The target is rat beta-crystallin B2: ASDHQTQAGKPQPLNPKIIIFEQENFQGHSHELSGPCPNLKETGMEKAGSVLVQAGPWVGYEQANCKGEQFVFEKGEYPRWDSWTSSRRTDSLSSLRPIKVDSQEHKIILYENPNFTGKKMEIVDDDVPSFHAHGYQEKVSSVRVQSGTWVGYQYPGYRGLQYLLEKGDYKDNSDFGAPHPQVQSVRRIRDMQWHQRGAFHPSS

The starting binder is a nanobody: QLQLVESGGGLVQAGGSMRLSCAASGTIAKMLMGWHRQAPGKQRELVAKISRKIKIEDDSVKGRFTISRDNTKNTVYLQMNSLKVEDTAVYYCAAEGPGEGENNYWGQGTQVTVSS

In silico complex, binder last:
């Protein structure tokens, strides 16, 4: 479509780049992407065995058209499927898109109930690996991302299902792709080297 | 060892505003600070908590109360607006040290009475 770079306010030459390999440890046939891909099968790729993010970040999805379980890919190496998902099933990676990064002050408000009601937790420029450690033990059913780009996690320590939270409003848990209103940690998207060869995983 | 002293309570008419202060005898910069209240015949309940960059506000006050802190004065505040008779309670300042899951330090409390 009209995805030419108008360049006002965008970093010069930061084009997203991700390489998907059909086998573990960056082996087998590979496919390089520099923009959204609503259906990876249409590129001829059968399975994702490993992923290399050269410029990101990206979000991958279990299903085509950016549906289903979400997998956040920041710059670095993902040598096996369990590098990007903590589910015990072999997941298909079926679609991908670059993440919309807002690099301003990071501010997020998490709410117990849908439609921005109930107990709330406001976080400014900080990662929170345990909501419980700060006295928030309730569900998270709605979220306002006022600035920045965030990743919510089902469990403490950035574990379990991942939910990308780009700038905007999420009136209920389905709006951020969560099957249940359970989010117990949240962190900022970062330019990072936390995924290295050898299946390093940030943990609690 | 850390002492917390509340002030600013008293009598106020419904619909009014009041600001409570909690002065600490030492640094509070790394502590989880909070306000709790206990109405007659009820259990003590959380009102709000604050740490360096995180605020938690309980739904019972429906956004009418705002917790804040001034680390240079080792003081935590509770701004209470649109007060209602049911806000009548003893208000306690609390502090949790790093690495603990319970409040470790409590003030003696300050009475807030909201008259109709």
């Amino acid at each position: 479509a009209s995805d030419h770079q108008t360049q006002a306010g965008k970093p010069q030459p930061l084009n997203p780049k991700i390489i998907i390999f059909e086998q573990e440890n960056f082996q087998g046939h590979s496919h390089e992407l520099s923009g959204p891909c609503p259906n990876l099968k249409e590129t001829g790729m059968e399975k994702a065995g490993s992923v290399l993010v050269q410029a990101g970040p990206w979000v991958g999805y279990e299903q085509a058209n950016c549906k289903g379980e979400q997998f956040v890919f920041e710059k670095g190496e993902y040598p096996r499927w369990d590098s990007w998902t903590s589910s015990r099933r072999t997941d298909s990676l079926s679609s991908l898109r670059p993440i919309k990064v807002d690099s301003q002050e990071h501010k997020i408000i998490l709410y117990e109930n849908p439609n921005f009601t109930g107990k709330k937790m406001e976080i400014v420029d900080d990662d929170v690996p345990s909501f419980h450690a700060h006295g928030y033990q309730e569900k998270v059913s709605s979220v306002r991302v006022q600035s920045g780009t965030w990743v919510g996690y089902q469990y403490p320590g950035y574990r379990g299902l991942q939910y990308l939270l780009e700038k905007g409003d999420y009136k209920d848990n389905s709006d951020f792709g969560a099957p249940h209103p359970q989010v117990q940690s949240v962190r900022r998207i970062r330019d990072m080297q936390w995924h290295q060869r050898g299946a390093f995983h940030p943990s609690s | 060892q850390l002492q917390l002293v509340e002030s600013g309570g008293g009598l106020v008419q419904a619909g009014g505003s009041m600001r409570l202060s909690c002065a600490a005898s030492g640094t509070i910069a790394k502590m989880l600070m909070g306000w709790h209240r206990q109405a007659p015949g009820k259990q003590r309940e959380l009102v709000a908590k604050i740490s360096r960059k995180i605020k938690i506000e309980d739904d019972s006050v429906k956004g009418r109360f705002t917790i804040s802190r001034d680390n240079t004065k080792n003081t935590v505040y509770l701004q209470m607006n649109s007060l209602k008779v049911e806000d009548t309670a003893v208000y306690y300042c609390a502090a949790e040290g790093p690495g603990e899951g319970e409040n470790n330090y409590w003030g003696q409390g300050t009475q807030v009475t909201v008259s109709s």

The site centers on the target's K120–V124 strand, which leads into an acidic loop, D125–D127. Nearby lie a short helix, H132–H134, and the loop G135–Q137. Numbering is sequential along each chain and follows no antibody scheme. All structures and binding effects here are computed, not measured. Each mutant is made from the reference, the best design so far, and compared with it.

## Mutant 1

K53R/K55F/E57Y changes alternating CDR2 residues in the starting design, which has no reliable placement from which to read contacts. The mutant is predicted to bind far better and becomes the reference. R53, F55 and Y57 pair backbone to backbone with target V124, E122 and K120, respectively, and rest against them. CDR2 thus extends the target's sheet, probably helped by aromatic rings covering the long E122 and K120 side chains.

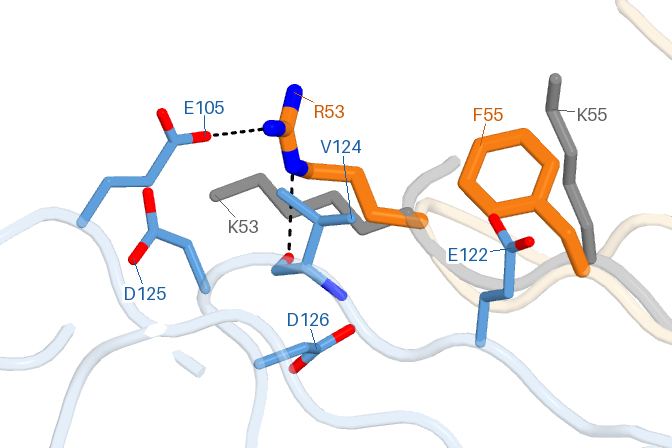
K53R/K55F near target E105, E122 and V124–D126, with old side chains gray, new ones orange and target residues blue. Each close-up shows one of several predicted models, with close polar atoms joined by dashes; the text follows the consensus of the predictions, so the two can differ.

## Mutant 2

L32I/E96W/P98L alters CDR1's L32, which touches target H134, and two CDR3 residues without lasting contacts. Predicted binding is about the same, so the reference stays. I32, L98 and R52 all meet target H134, while L46 reaches K119 and F55 reaches V124. The added contact brings no evident net benefit.

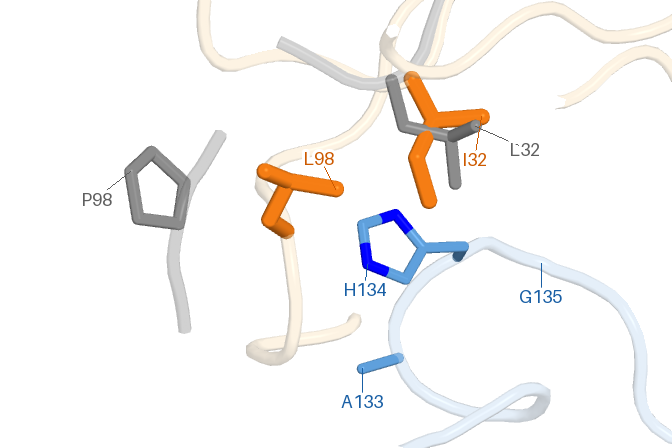
L32I/P98L beside target A133, H134 and G135.

## Mutant 3

In K30E/L32I/G101D, only L32 starts with a steady partner, target H134. This mutant is predicted to bind slightly better and is carried forward. I32 keeps that contact, and neither acidic residue finds one, leaving the small gain unexplained.

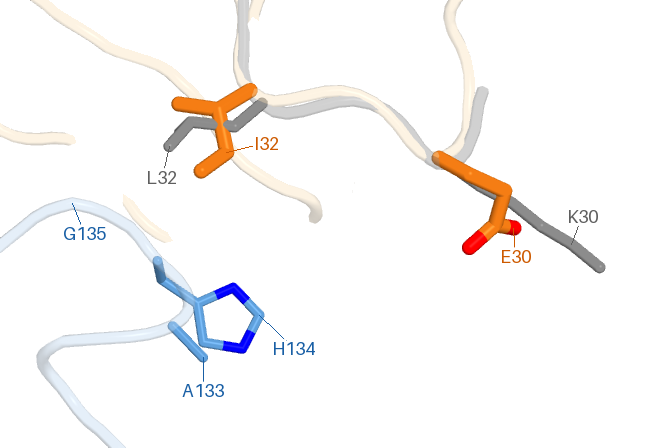
L32I/K30E with target A133, H134 and G135.

## Mutant 4

R53W/Y57D/D58Q changes both ends of the paired strand. R53 pairs with target V124 and forms salt bridges to E105 and D125, Y57 pairs with K120, and D58 grazes K119. The mutant is predicted to bind far worse and is dropped. It has no dependable binding mode, plausibly because the salt bridges and the ring against K120 disappear together.

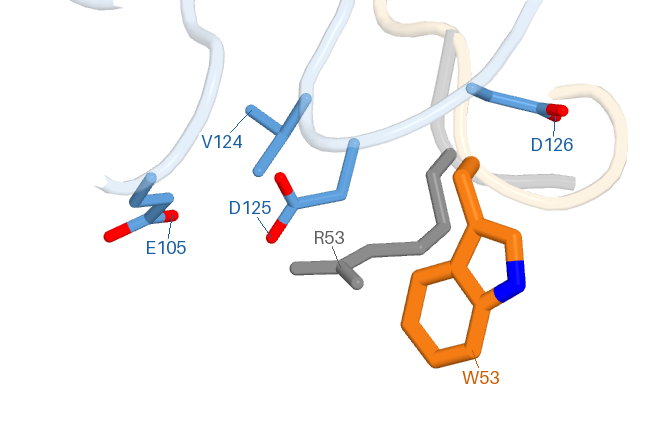
R53W with target E105 and V124–D126.

## Mutant 5

G97K/N103P/N104D replaces CDR3 residues that make no sustained contact. Predicted to bind better, it becomes the reference. The new residues also stay off the target, but G99 gains a backbone hydrogen bond with target A133, and D101 bonds to Q137. Removing a glycine and adding a proline may stiffen the loop in a useful shape.

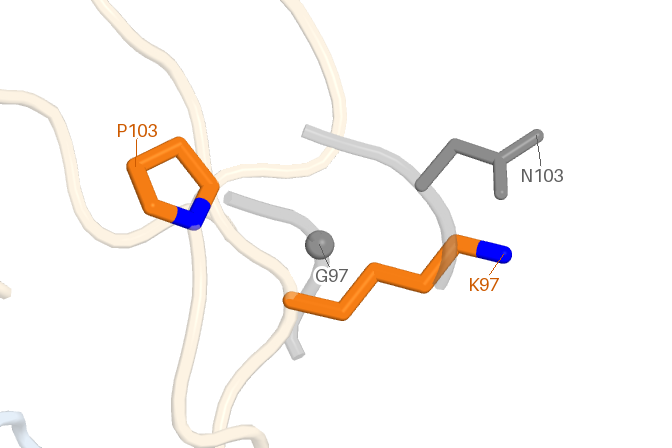
G97K/N103P, with no target residue close enough to draw.

## Mutant 6

R53K/I54R/G99W affects the backbone partners of target V124 and A133, along with I54, which nestles among target M121, I123, V128 and H134. Predicted binding is far worse, and the reference holds. The mutant cannot be placed reliably. Putting a charge into I54's largely hydrophobic patch is a likely cause, though the other changes may contribute.

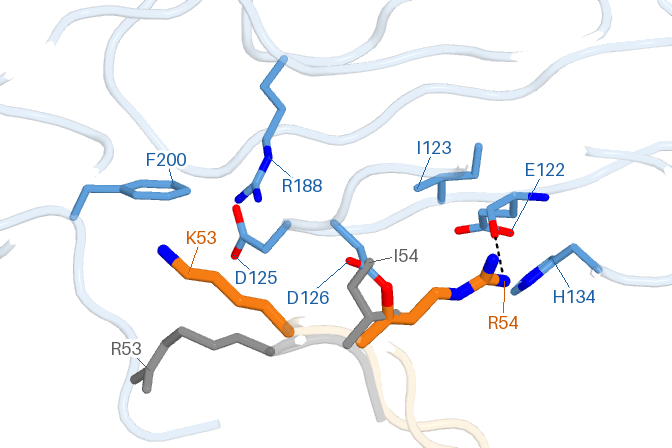
I54R/R53K, with the reference overlaid, near target E122, I123, D125, D126 and H134.

## Mutant 7

I54K/G99Y/D101L replaces the same isoleucine and the CDR3 residues bonded to target A133 and Q137. This mutant is predicted to bind far worse and is set aside. No clear docking emerges. Lysine probably suits the hydrophobic patch poorly, and leucine cannot reproduce the aspartate's side-chain hydrogen bond.

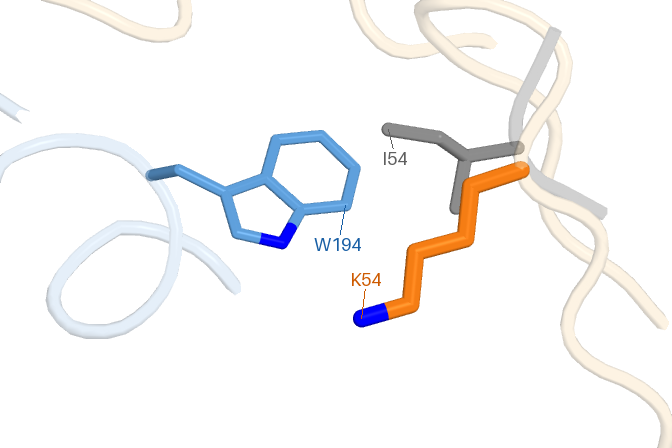
I54K, with the reference overlaid, near target W194.

## Mutant 8

K49L/F55I/I56Y lies within CDR2. K49 bonds to the backbone of target G135, F55 pairs with E122, and I56 fits among K119, M121, G135 and Y136. The prediction is far worse binding, so the changes are discarded. With placement uncertain, the cause is too: tyrosine may crowd I56's space, while leucine lacks K49's hydrogen-bonding amine.

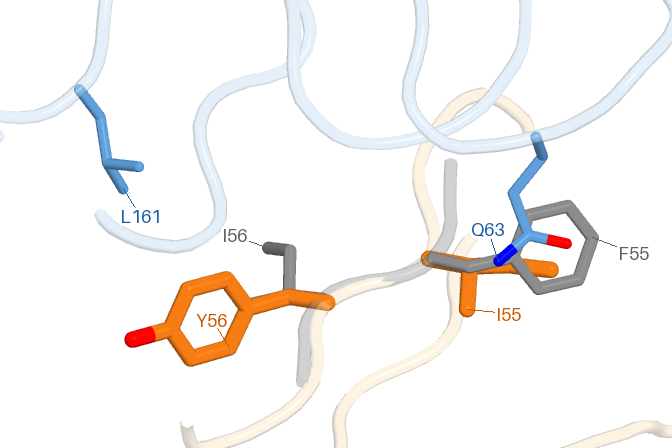
I56Y/F55I, with the reference overlaid, near target Q63 and L161.

## Mutant 9

M31L/F55R/P98L changes M31, which has no steady partner, F55, which lies against target E122, and P98, which brushes A133. The mutant is predicted to bind worse and is not kept. L98 reaches target H134. R55 retains backbone pairing but neither covers E122 nor forms a salt bridge with it. R53 gives up its pairing with target V124 and takes over R52's bonds to D126 and D127, suggesting that this end of the strand loosens.

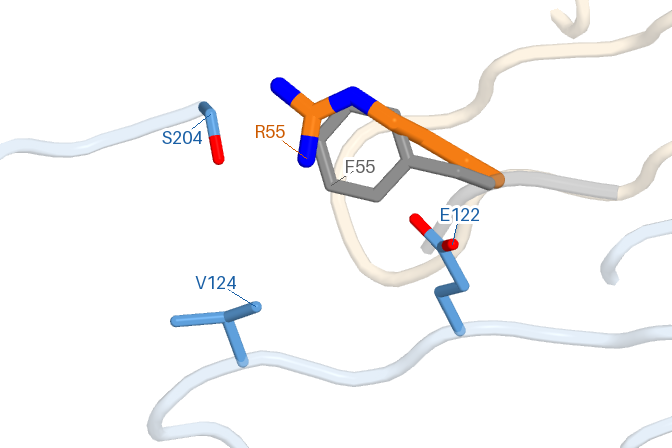
F55R with target E122, V124 and S204.

## Mutant 10

E30K/R52G/P98L removes an arginine that forms a salt bridge with target D126, bonds to D127's backbone and touches H134. E30 has no regular contact, and P98 skims A133. Predicted binding is essentially unchanged, and the reference remains. G52 loses the arginine's contacts, and R53 loses a hydrogen bond to target V124. New packing by L98 on H134, R53 on D126 and F55 on V124 may compensate, or R52 may simply contribute little.

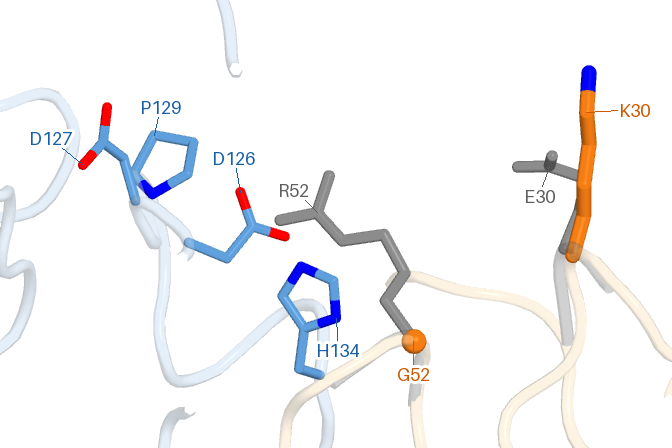
R52G/E30K with target D126, D127, P129 and H134.

## Mutant 11

I32T/S51Q/D101H changes two neighbors of target H134, of which S51 also hydrogen-bonds to it, and the partner of target Q137. It is predicted to bind far worse and is dropped. Q51 still bonds to H134, but neither it nor T32 sits snugly there, and H101 only grazes H132. Although K49 and I56 gain contacts with H134, R52 and R53 lose hydrogen bonds. The original fit around this histidine appears to matter.

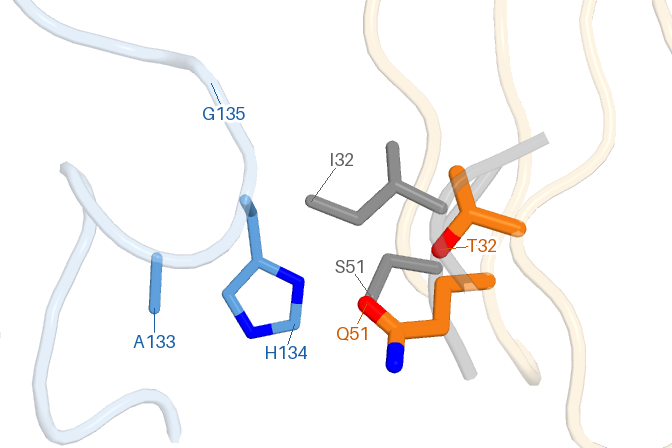
S51Q/I32T beside target A133, H134 and G135.

## Mutant 12

I54N/I56Y/G99W replaces both isoleucines flanking target M121 and the glycine bonded to A133. Far worse binding is predicted, leaving the reference in place. The mutant finds no convincing position, perhaps because a polar residue at 54 and a bulky one at 56 spoil the hydrophobic fit.

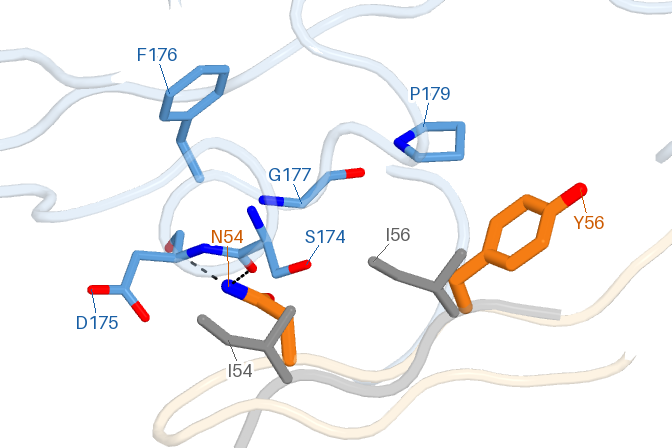
I54N/I56Y, with the reference overlaid, near target S174–G177 and P179.

## Mutant 13

I32W/I54L/P98M exchanges nonpolar residues for others: I32 touches target H134, I54 occupies the hydrophobic patch, and P98 just reaches A133. The mutant is predicted to bind far worse and is discarded. Its docking is unresolved. Tryptophan may be too large beside H134, or leucine the wrong shape for the patch; these effects cannot be separated.

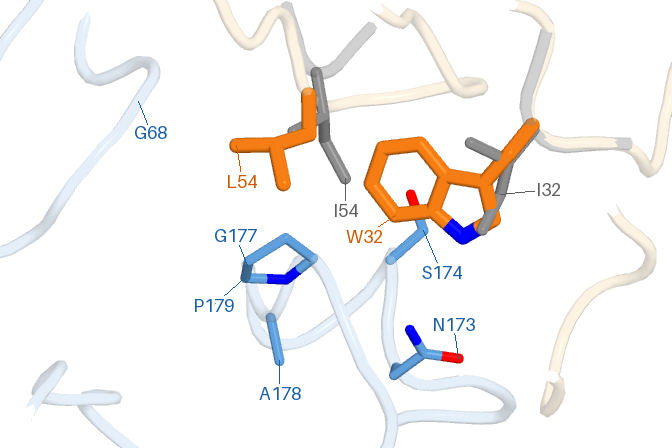
I54L/I32W, with the reference overlaid, near target G68, N173, S174 and G177–P179.

## Mutant 14

I56E/Y57Q/G99Q replaces the isoleucine against target M121 and Y136, plus the backbone partners of K120 and A133. Binding is expected to be far worse, so the reference stands. No trustworthy complex forms in the model. Burying glutamate at 56 is probably costly, as may be losing the ring at 57.

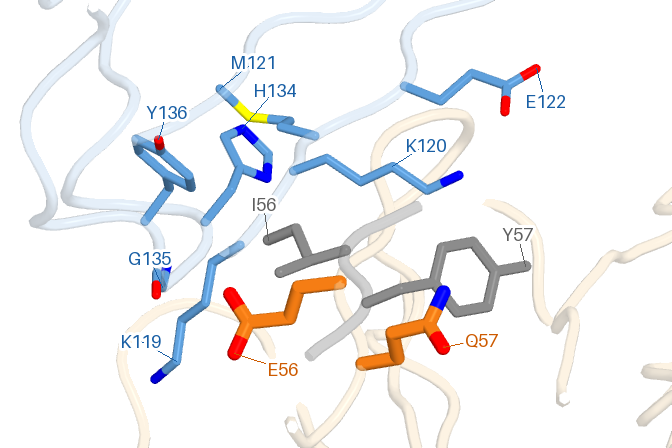
I56E/Y57Q with target K119–E122 and H134–Y136.

## Mutant 15

E30D/F55K/P98L restores the starting lysine where F55 covers target E122. E30 has no steady partner, and P98 lightly touches A133. The mutant is predicted to bind slightly worse and is not retained. K55 keeps the backbone pairing without the packing, and binder K62 loses contact with target F116 and K120. Y57 now leans on E122 and L98 on H134, which may soften the loss.

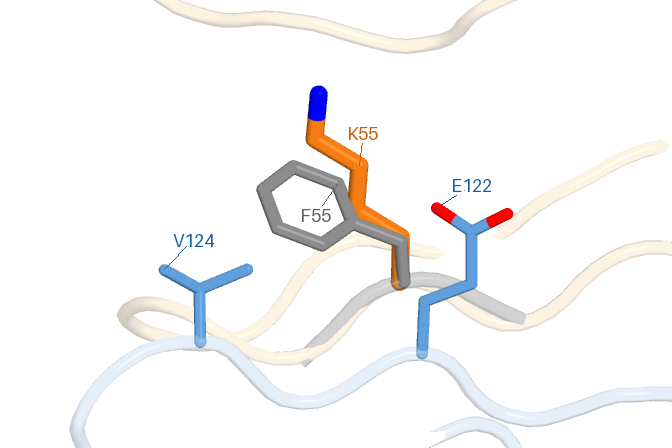
F55K beside target E122 and V124.

## Mutant 16

R53G/F55T/D101L trims the side chains lying against target V124 and E122 and replaces the aspartate bonded to Q137. Predicted to bind far worse, it is set aside. G53 and T55 keep their backbone bonds but lose the packing, and L101 merely brushes Q137. Backbone pairing alone seems insufficient.

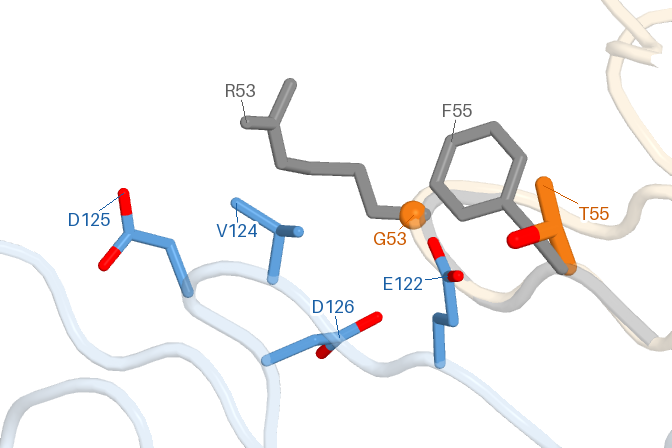
R53G/F55T with target E122 and V124–D126.

## Mutant 17

P98L/G99N/E100S changes a CDR3 stretch where P98 grazes target A133, G99 bonds to its backbone, and E100 has no lasting contact. The mutant is predicted to bind slightly better and becomes the reference. L98 meets target H134, and N99 keeps the backbone bond while settling against A133, although D101 loses its bond to Q137. Closer coverage of the helix may explain the gain, but P98L also appears in mutants that do not improve.

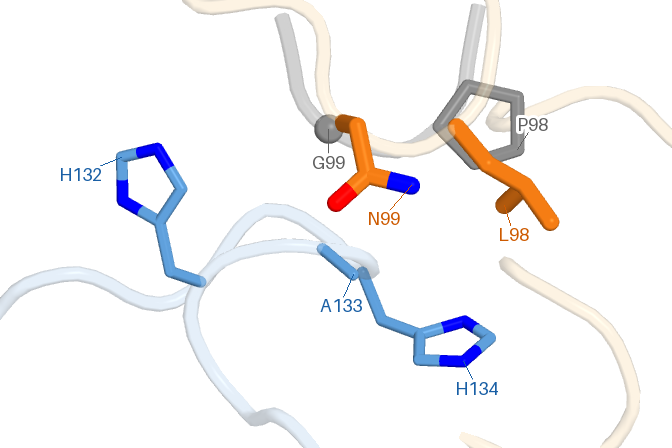
G99N/P98L beside target H132, A133 and H134.

## Mutant 18

I32Y/F55H/Y57S enlarges a neighbor of target H134 and replaces the rings against E122 and K120. The mutant is predicted to bind far worse, and the reference is kept. It has no well-defined placement, possibly because crowding at the helix combines with reduced packing along the strand.

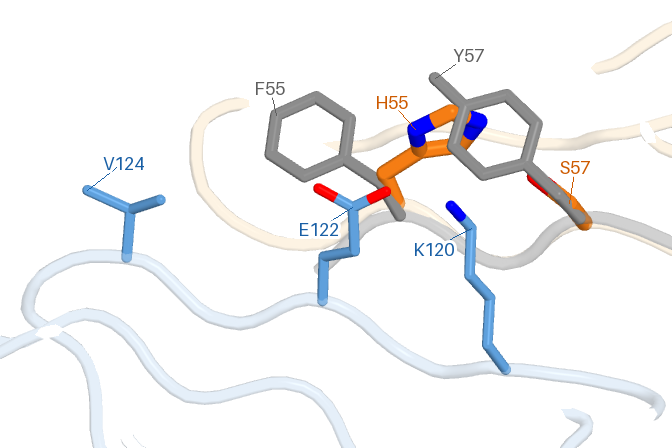
F55H/Y57S with target K120, E122 and V124.

## The resulting design

Mutant 17 is the best overall and is predicted to bind far better than the start. It combines K53R/K55F/E57Y, K30E/L32I/G101D, G97K/N103P/N104D and P98L/G99N/E100S.

Its sequence is: QLQLVESGGGLVQAGGSMRLSCAASGTIAEMIMGWHRQAPGKQRELVAKISRRIFIYDDSVKGRFTISRDNTKNTVYLQMNSLKVEDTAVYYCAAEKLNSDEPDYWGQGTQVTVSS

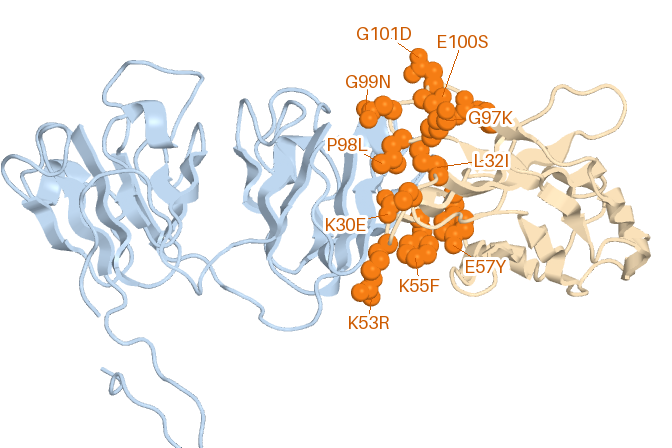
The final complex, with the target pale blue, the binder pale orange and side chains that differ from the start as orange spheres.

## What this target wants

The predictions favor a CDR2 strand, binder residues 53–57, paired with target K120–V124. Because changes always come in groups, preferences at single positions are inferences. Arginine suits 53, where it can reach target E105 and D125, and phenylalanine at 55 and tyrosine at 57 cover E122 and K120. Between them, isoleucines at 54 and 56 fit the hydrophobic surface around target M121.

Around the target's helix, the favored binder has I32, a small hydrogen-bonding S51 and L98 against H134, with K49 bonding to G135. In CDR3, N99 engages target A133 and D101 bonds to Q137 or, in the final design, H132. Residues that shape this loop may help without touching the target, whereas R52 appears replaceable despite its salt bridge.

The predictions disfavor combinations that put charged or polar residues at 54 or 56, place large aromatics at 32, 56 or 99, or strip the packing side chains from 53, 55 and 57, even when the backbone pairing survives.